User: Which surface of the Pseudomonas YecA family protein does this nanobody cover?

Target: MAYNISNDALTDEQLDYVEEILGQYASETSIGSISELDGFFAAIVSGPQAIAFDDWYAALWGGPDQLPVFKDDKQFQKFFDLLIQHMNQLAMLLEEDFENFAPIFNLFDDEEVVSVEDWCYGYERGVVVGGSWLDMPDQEQDLLALITLHTQGVDLLKRDGSGEELDAEEAMEMIQMAAIRLHQYWFERRPSNTPAIAETKTGRNDPCPCGSGKKFKQCCLH

Starting nanobody: QVQLVESGGGLVQAGGSLRLSCAASRYIYIPQNRAWFRRAPGKEREFVAAISMKDGTTYYADSVKGRFTISRDHAKNTVSLQMNSLRPEDTAVYYCAISFNSGDLTDPENYYYWGQGTRVTVSA

Predicted structure:
Amino acid sequence: MAYNISNDALTDEQLDYVEEILGQYASETSIGSISELDGFFAAIVSGPQAIAFDDWYAALWGGPDQLPVFKDDKQFQKFFDLLIQHMNQLAMLLEEDFENFAPIFNLFDDEEVVSVEDWCYGYERGVVVGGSWLDMPDQEQDLLALITLHTQGVDLLKRDGSGEELDAEEAMEMIQMAAIRLHQYWFERRPSNTPAIAETKTGRNDPCPCGSGKKFKQCCLH
Amino acid sequence: QVQLVESGGGLVQAGGSLRLSCAASRYIYIPQNRAWFRRAPGKEREFVAAISMKDGTTYYADSVKGRFTISRDHAKNTVSLQMNSLRPEDTAVYYCAISFNSGDLTDPENYYYWGQGTRVTVSA
Repeated sequence: MAYNISNDALTDEQLDYVEEILGQYASETSIGSISELDGFFAAIVSGPQAIAFDDWYAALWGGPDQLPVFKDDKQFQKFFDLLIQHMNQLAMLLEEDFENFAPIFNLFDDEEVVSVEDWCYGYERGVVVGGSWLDMPDQEQDLLALITLHTQGVDLLKRDGSGEELDAEEAMEMIQMAAIRLHQYWFERRPSNTPAIAETKTGRNDPCPCGSGKKFKQCCLH
Repeated sequence: QVQLVESGGGLVQAGGSLRLSCAASRYIYIPQNRAWFRRAPGKEREFVAAISMKDGTTYYADSVKGRFTISRDHAKNTVSLQMNSLRPEDTAVYYCAISFNSGDLTDPENYYYWGQGTRVTVSA
């Protein structure tokens, strides 16, 4: 098994650096926080089509004519490396370890207040880049609304009929669940040229690497 | 961060074959292309071949088409270059590279991660 040395989540210092760069080159159209960036990448890695660097990088700044000019190549390279690391970790989590996927939400007032809006704004931006999300069945459209309604000033209410708003913890859980299920919806429907299967270490009919003696498709490939 | 390690280089007589391998230090879940470039003594880097890690589409320089085959092994996180009918003109240091860009795959400026290279020498 090959281990990827940089698959770990970004450290707090690395997140701070990325957010500093986002702020240094901020505009009215750019992503401005780690929370927004995290939501954006969650959608980019989840959508109906694979999105290449040129498209998501331009969208991060608000369009191809909004790209910043970095002060030097070292600053850009460090920023780029961290963006790729974060994207790759999100893709890994959503594809193979969704139980450990956790959106990065903004915390205020000494971490007593959670805000989900930036994350949801970022996710919505990623949906726009990906195109074709609005062609989903009604159920998946409802899942998307659990995220995007947070950007529109619409209060989501508890399901118990009380008339009360969702509290922050409920909102976070529903956003997390929606993002996981939307990823799964598109992942199962993305074009594959053999190839997700051929790109695994173990073929579907090979003995399972867990040691069970079963074929991979019958044991751990789900 | 991603690191690339090439292997399989060496000395071979003209008409012979070699198989180069390139391993990435981490599994990459996002769309990317992997390519081989080469640099002969006194020359600039030259595109050899590329493969999409998502769909397996391959691209070849005219000078190697029909003689070289690029392939991927997702389970090993590797890309290989099978080089047949080798010529002295194929003598170079061969580099593996990764691009996340969908632009011109023959342009080395679209590749952000590069290996250290493996030397191939084809003797007459």

Advisor: It covers a largely helical face, from target Phe80 to Glu96, and the neighbouring stretch from Ala50 to Asp54. All structures and binding effects here come from computation, not experiment. Numbering is sequential along each chain, with no antibody scheme. Each mutation is made in the binder and judged against the reference, the best design so far.

User: What does glutamate in place of Asp55 do?

Advisor: It ranks far worse than the start. In CDR2, Asp55 only grazes target Asn193, and the glutamate design has no reliable placement. The charge is kept and the side chain lengthened, but so faint a contact does not explain the loss.

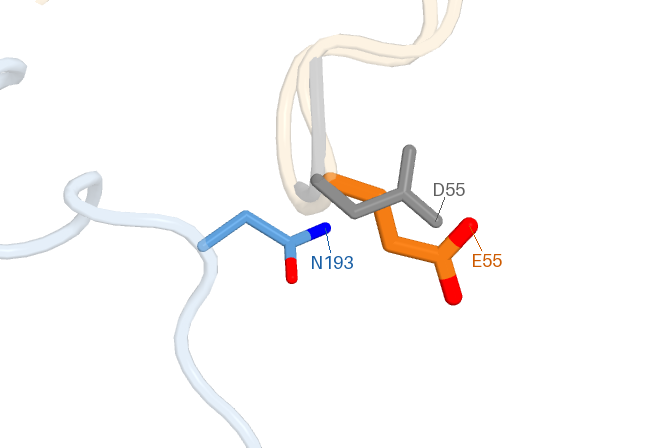
Glutamate (orange) in place of Asp55 (gray), overlaid on the reference pose, with target Asn193 (blue). In every panel, a dashed line is a polar contact in that particular model; only those that persist from model to model count as bonds in the text.

User: And methionine in place of Phe100?

Advisor: That is predicted to diminish binding sharply. This CDR3 residue forms a backbone-to-backbone hydrogen bond with target Phe53 and rests against target Ile84. With methionine, the binder's position becomes uncertain. A flexible chain may not steady that backbone pairing as a flat ring does.

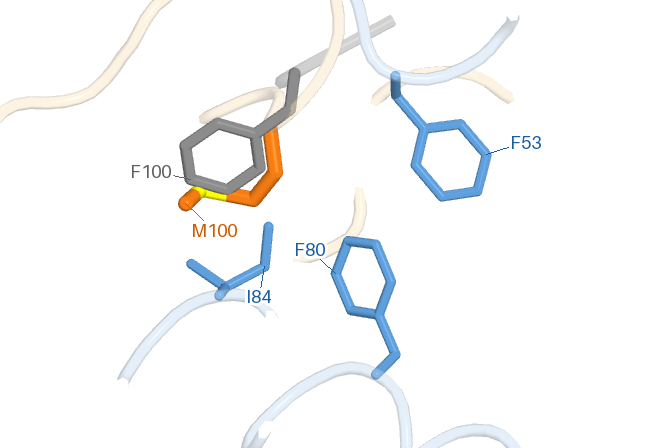
Methionine in place of Phe100, overlaid on the reference pose, with target Phe53, Phe80 and Ile84.

User: How about tryptophan in place of Ile30?

Advisor: The design ranks much lower. Ile30, in CDR1, nestles among target Ile84, Met87 and Asn88. No dependable complex emerges with tryptophan, whose double ring is probably too bulky for that spot.

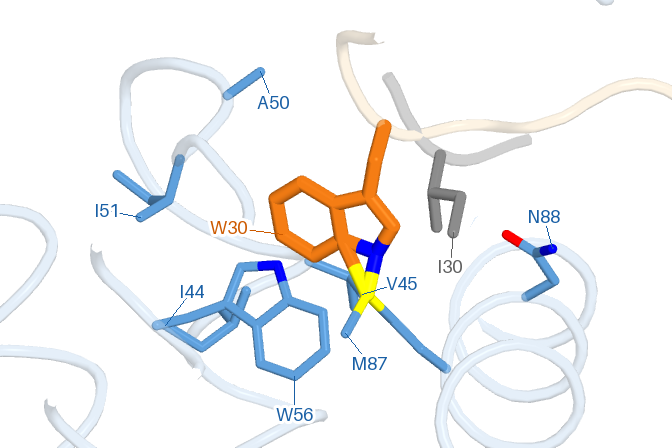
Tryptophan in place of Ile30, with target residues including Val45, Ile51, Met87 and Asn88.

User: What happens with histidine in place of Tyr113?

Advisor: Predicted binding is greatly diminished. Tyr113 of CDR3 leans on target Phe80 and hydrogen-bonds to target Asp81. Histidine leaves the pose in doubt, perhaps because it is too short to serve both partners.

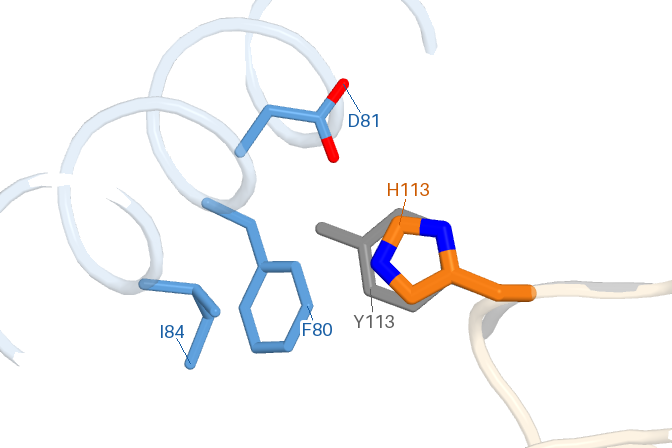
Histidine in place of Tyr113, overlaid on the reference pose, with target Phe80, Asp81 and Ile84.

User: And glycine in place of Pro31?

Advisor: It ranks far lower. Pro31 sits against target Ala50, whereas the glycine design cannot be placed with confidence. Glycine removes both the ring's contact surface and its restraint on the backbone, which may loosen CDR1.

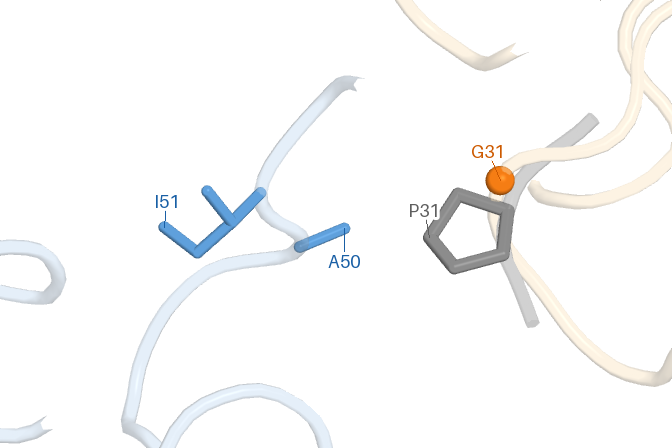
Glycine in place of Pro31, overlaid on the reference pose, with target Ala50 and Ile51.

User: How does phenylalanine in place of Tyr113 fare?

Advisor: It ranks much worse, with no trustworthy pose. Phenylalanine keeps a ring that could meet target Phe80 but lacks a hydroxyl for target Asp81. Together with the histidine result, this suggests that an aromatic ring alone is not enough here.

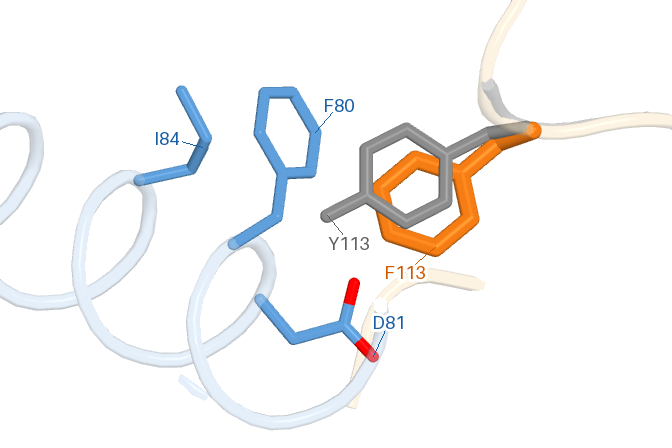
Phenylalanine in place of Tyr113, overlaid on the reference pose, with target Phe80, Asp81 and Ile84.

User: What about glycine in place of Lys54?

Advisor: This is predicted to boost binding, and the design becomes the reference. Lys54, in CDR2, touches target Ala50 but holds its positive charge near that of target Arg190. With glycine the binder shifts, and the residue just brushes target Asn193 and Thr194. Relief of charge repulsion is a plausible cause, though added backbone freedom could contribute.

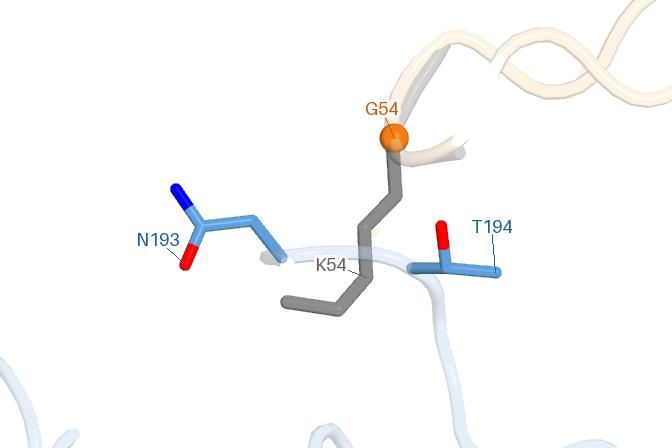
Glycine in place of Lys54, with the previous binder overlaid on the new pose beside target Asn193 and Thr194.

User: With Gly54 carried forward, what does asparagine in place of Pro31 do?

Advisor: It ranks far below the reference. Pro31 now contacts target Pro195 as well as Ala50, and asparagine yields no convincing arrangement. As with glycine at this position, losing a rigid, nonpolar ring may be the problem.

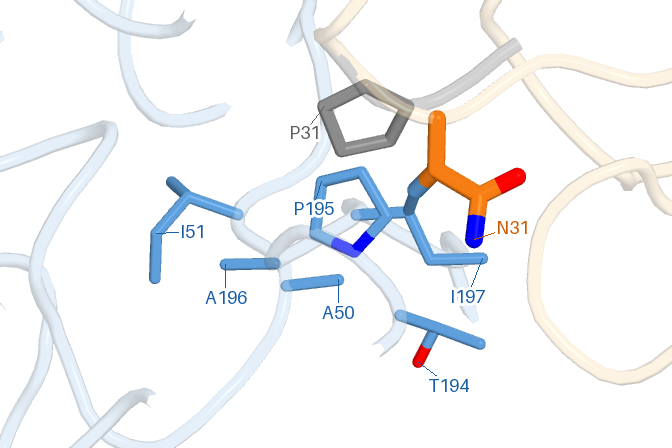
Asparagine in place of Pro31, with target residues including Ala50, Ile51, Thr194 and Pro195.

User: And tryptophan in place of Tyr112?

Advisor: The mutation is predicted to diminish binding greatly. Tyr112, in CDR3, lies against target Phe80, while the tryptophan design's position is unresolved. Tryptophan is aromatic too, so its larger size or different shape may be what fits poorly.

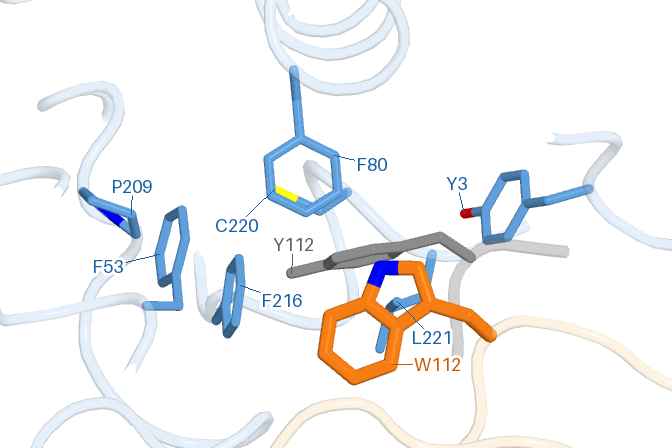
Tryptophan in place of Tyr112, with target residues including Tyr3, Phe53 and Phe80.

User: What comes of lysine in place of Phe100?

Advisor: That design ranks far worse. In the reference, Phe100 pairs with the backbone of target Phe53 and touches both Phe80 and Ile84 on the target. Lysine gives no reliable pose, plausibly because it brings a charge to a hydrophobic patch.

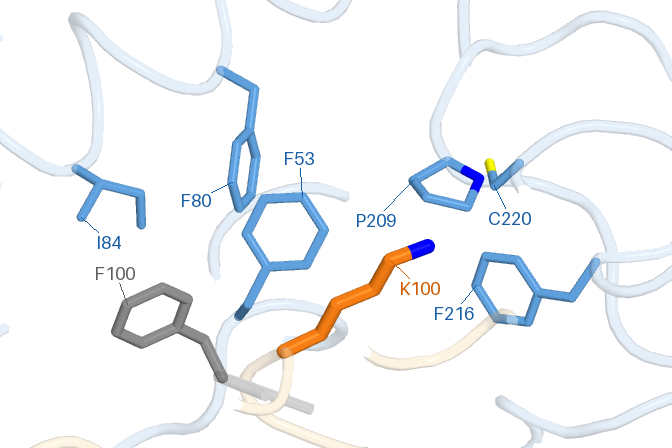
Lysine in place of Phe100, overlaid on the reference pose, with target residues including Phe53, Phe80 and Ile84.

User: How about valine in place of Ile28?

Advisor: It ranks much lower. Ile28 of CDR1 makes only glancing contact with target Asn88, and with valine the complex is uncertain. The contacts do not explain why removing a single carbon costs so much.

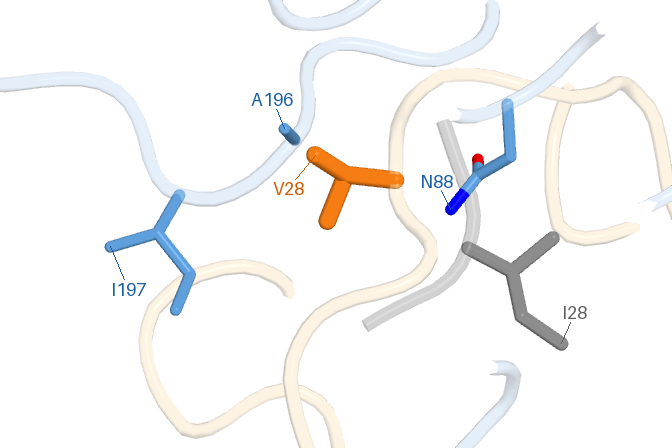
Valine in place of Ile28, with target Asn88, Ala196 and Ile197.

User: And arginine in place of Tyr112?

Advisor: Predicted binding is sharply diminished. Arginine lies against target Phe80 as tyrosine does, but the binder moves. Keeping a contact need not preserve its quality: a flexible, charged chain may substitute poorly for the tyrosine ring.

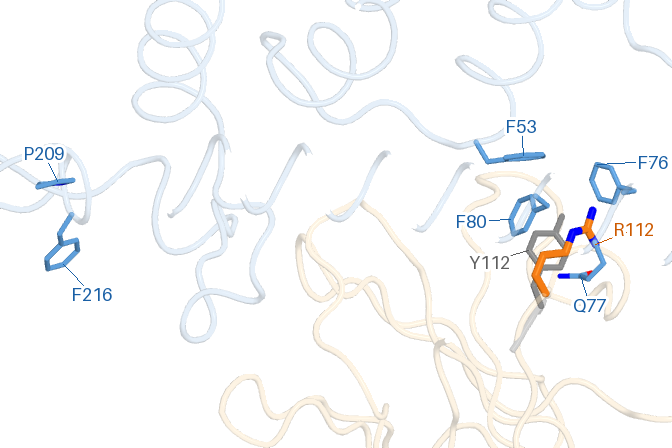
Arginine in place of Tyr112, with target residues including Phe53, Gln77 and Phe80.

User: What does histidine in place of Asn101 do?

Advisor: It ranks about the same, so the reference keeps asparagine. There, this CDR3 residue skims target Ala52, Phe53 and Asp54. Histidine presses against the latter two and hydrogen-bonds to target Asp54, yet the closer contact brings no clear predicted gain.

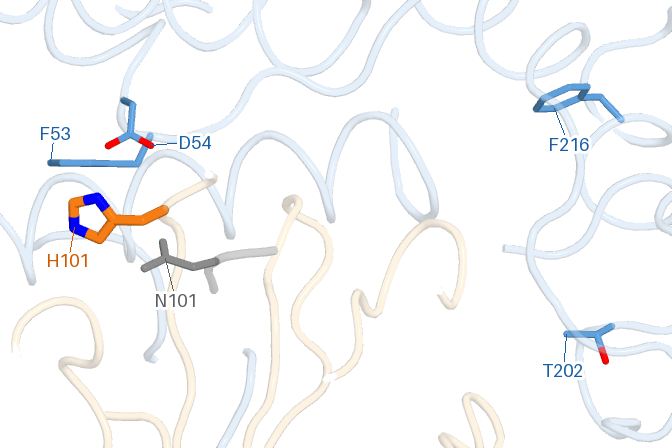
Histidine in place of Asn101, with target residues including Phe53 and Asp54.

User: And tyrosine in place of Ile28?

Advisor: It ranks higher and becomes the reference. Where isoleucine scarcely reaches target Asn88, tyrosine settles against both Ile84 and Asn88 of the target, and the pose adjusts. The larger side chain seems to cover the helix more fully, which is consistent with the smaller valine ranking lower.

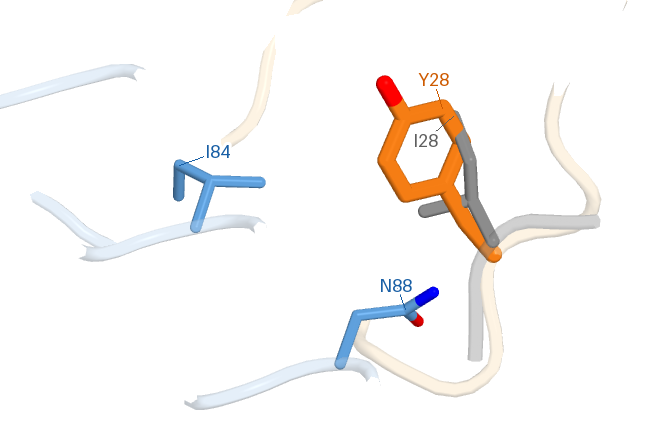
Tyrosine in place of Ile28, with target Ile84 and Asn88.

User: With Tyr28 and Gly54 both present, how does arginine in place of Tyr112 fare?

Advisor: It ranks far worse. Tyr112 now meets target Phe53 as well as Phe80, and the arginine design cannot be positioned reliably. A loss in both backgrounds suggests that this aromatic patch suits tyrosine better than a charged chain.

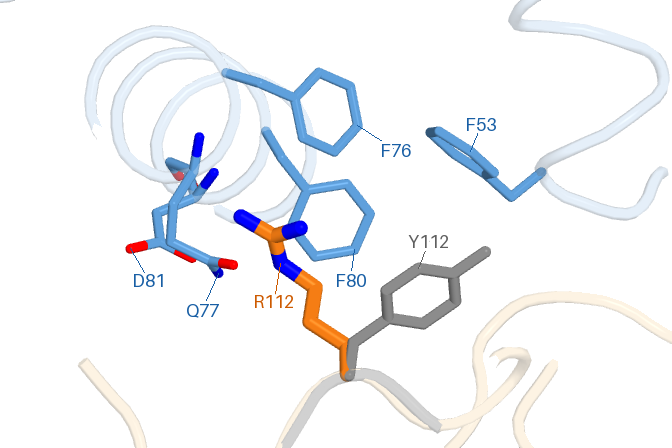
Arginine in place of Tyr112, overlaid on the reference pose, with target residues including Phe53, Phe80 and Asp81.

User: What about glutamine in place of Phe100?

Advisor: It is predicted to diminish binding steeply. Phe100 still bonds to the backbone of target Phe53 and rests on target Phe80 and Ile84, while glutamine leaves no well-defined pose. Methionine, lysine and glutamine all offer the same backbone groups, so the ring appears to be what they lack.

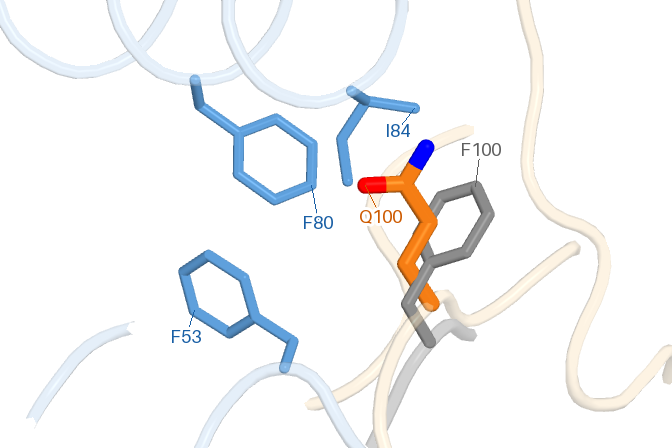
Glutamine in place of Phe100, overlaid on the reference pose, with target Phe53, Phe80 and Ile84.

User: Which design ranks best overall?

Advisor: The one with tyrosine in place of Ile28 and glycine in place of Lys54. It ranks far better than the start, and its interface is predicted with moderate confidence.

Final nanobody: QVQLVESGGGLVQAGGSLRLSCAASRYYYIPQNRAWFRRAPGKEREFVAAISMGDGTTYYADSVKGRFTISRDHAKNTVSLQMNSLRPEDTAVYYCAISFNSGDLTDPENYYYWGQGTRVTVSA

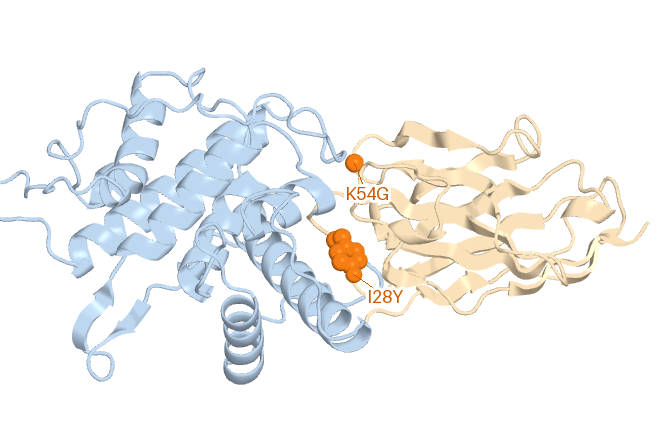
The final complex, with the target pale blue, the binder pale orange and the changes from the start, Tyr28 and Gly54, as orange spheres.

User: What does this target want from a binder?

Advisor: The predictions favor aromatic and nonpolar side chains along the helical face, supported by hydrogen bonds. In CDR1, that means tyrosine at 28 and isoleucine at 30 against target Ile84 and Asn88, and proline at 31 against target Ala50 and Pro195. Binder Tyr27 and Tyr29, neither of them varied, form backbone hydrogen bonds to target Asn88, and Tyr29 also covers target Ala91, Met92, Glu95 and Glu96.

In CDR3, they favor phenylalanine at 100 and tyrosines at 112 and 113 around target Phe80, with hydrogen bonds from 100 to the backbone of target Phe53 and from 113 to target Asp81. Binder position 101 accepts asparagine or histidine. In CDR2, they favor glycine at 54 and aspartate at 55, which in the final design joins binder Ser52 in hydrogen-bonding to target Thr194.

On the binder, the predictions argue against lysine at 54 near target Arg190, tryptophan's bulk at 30 or 112, a shorter chain at 28, a longer acid at 55, losing the tyrosine hydroxyl at 113, and trading the rings at 31, 100 or 112 for flexible or charged residues.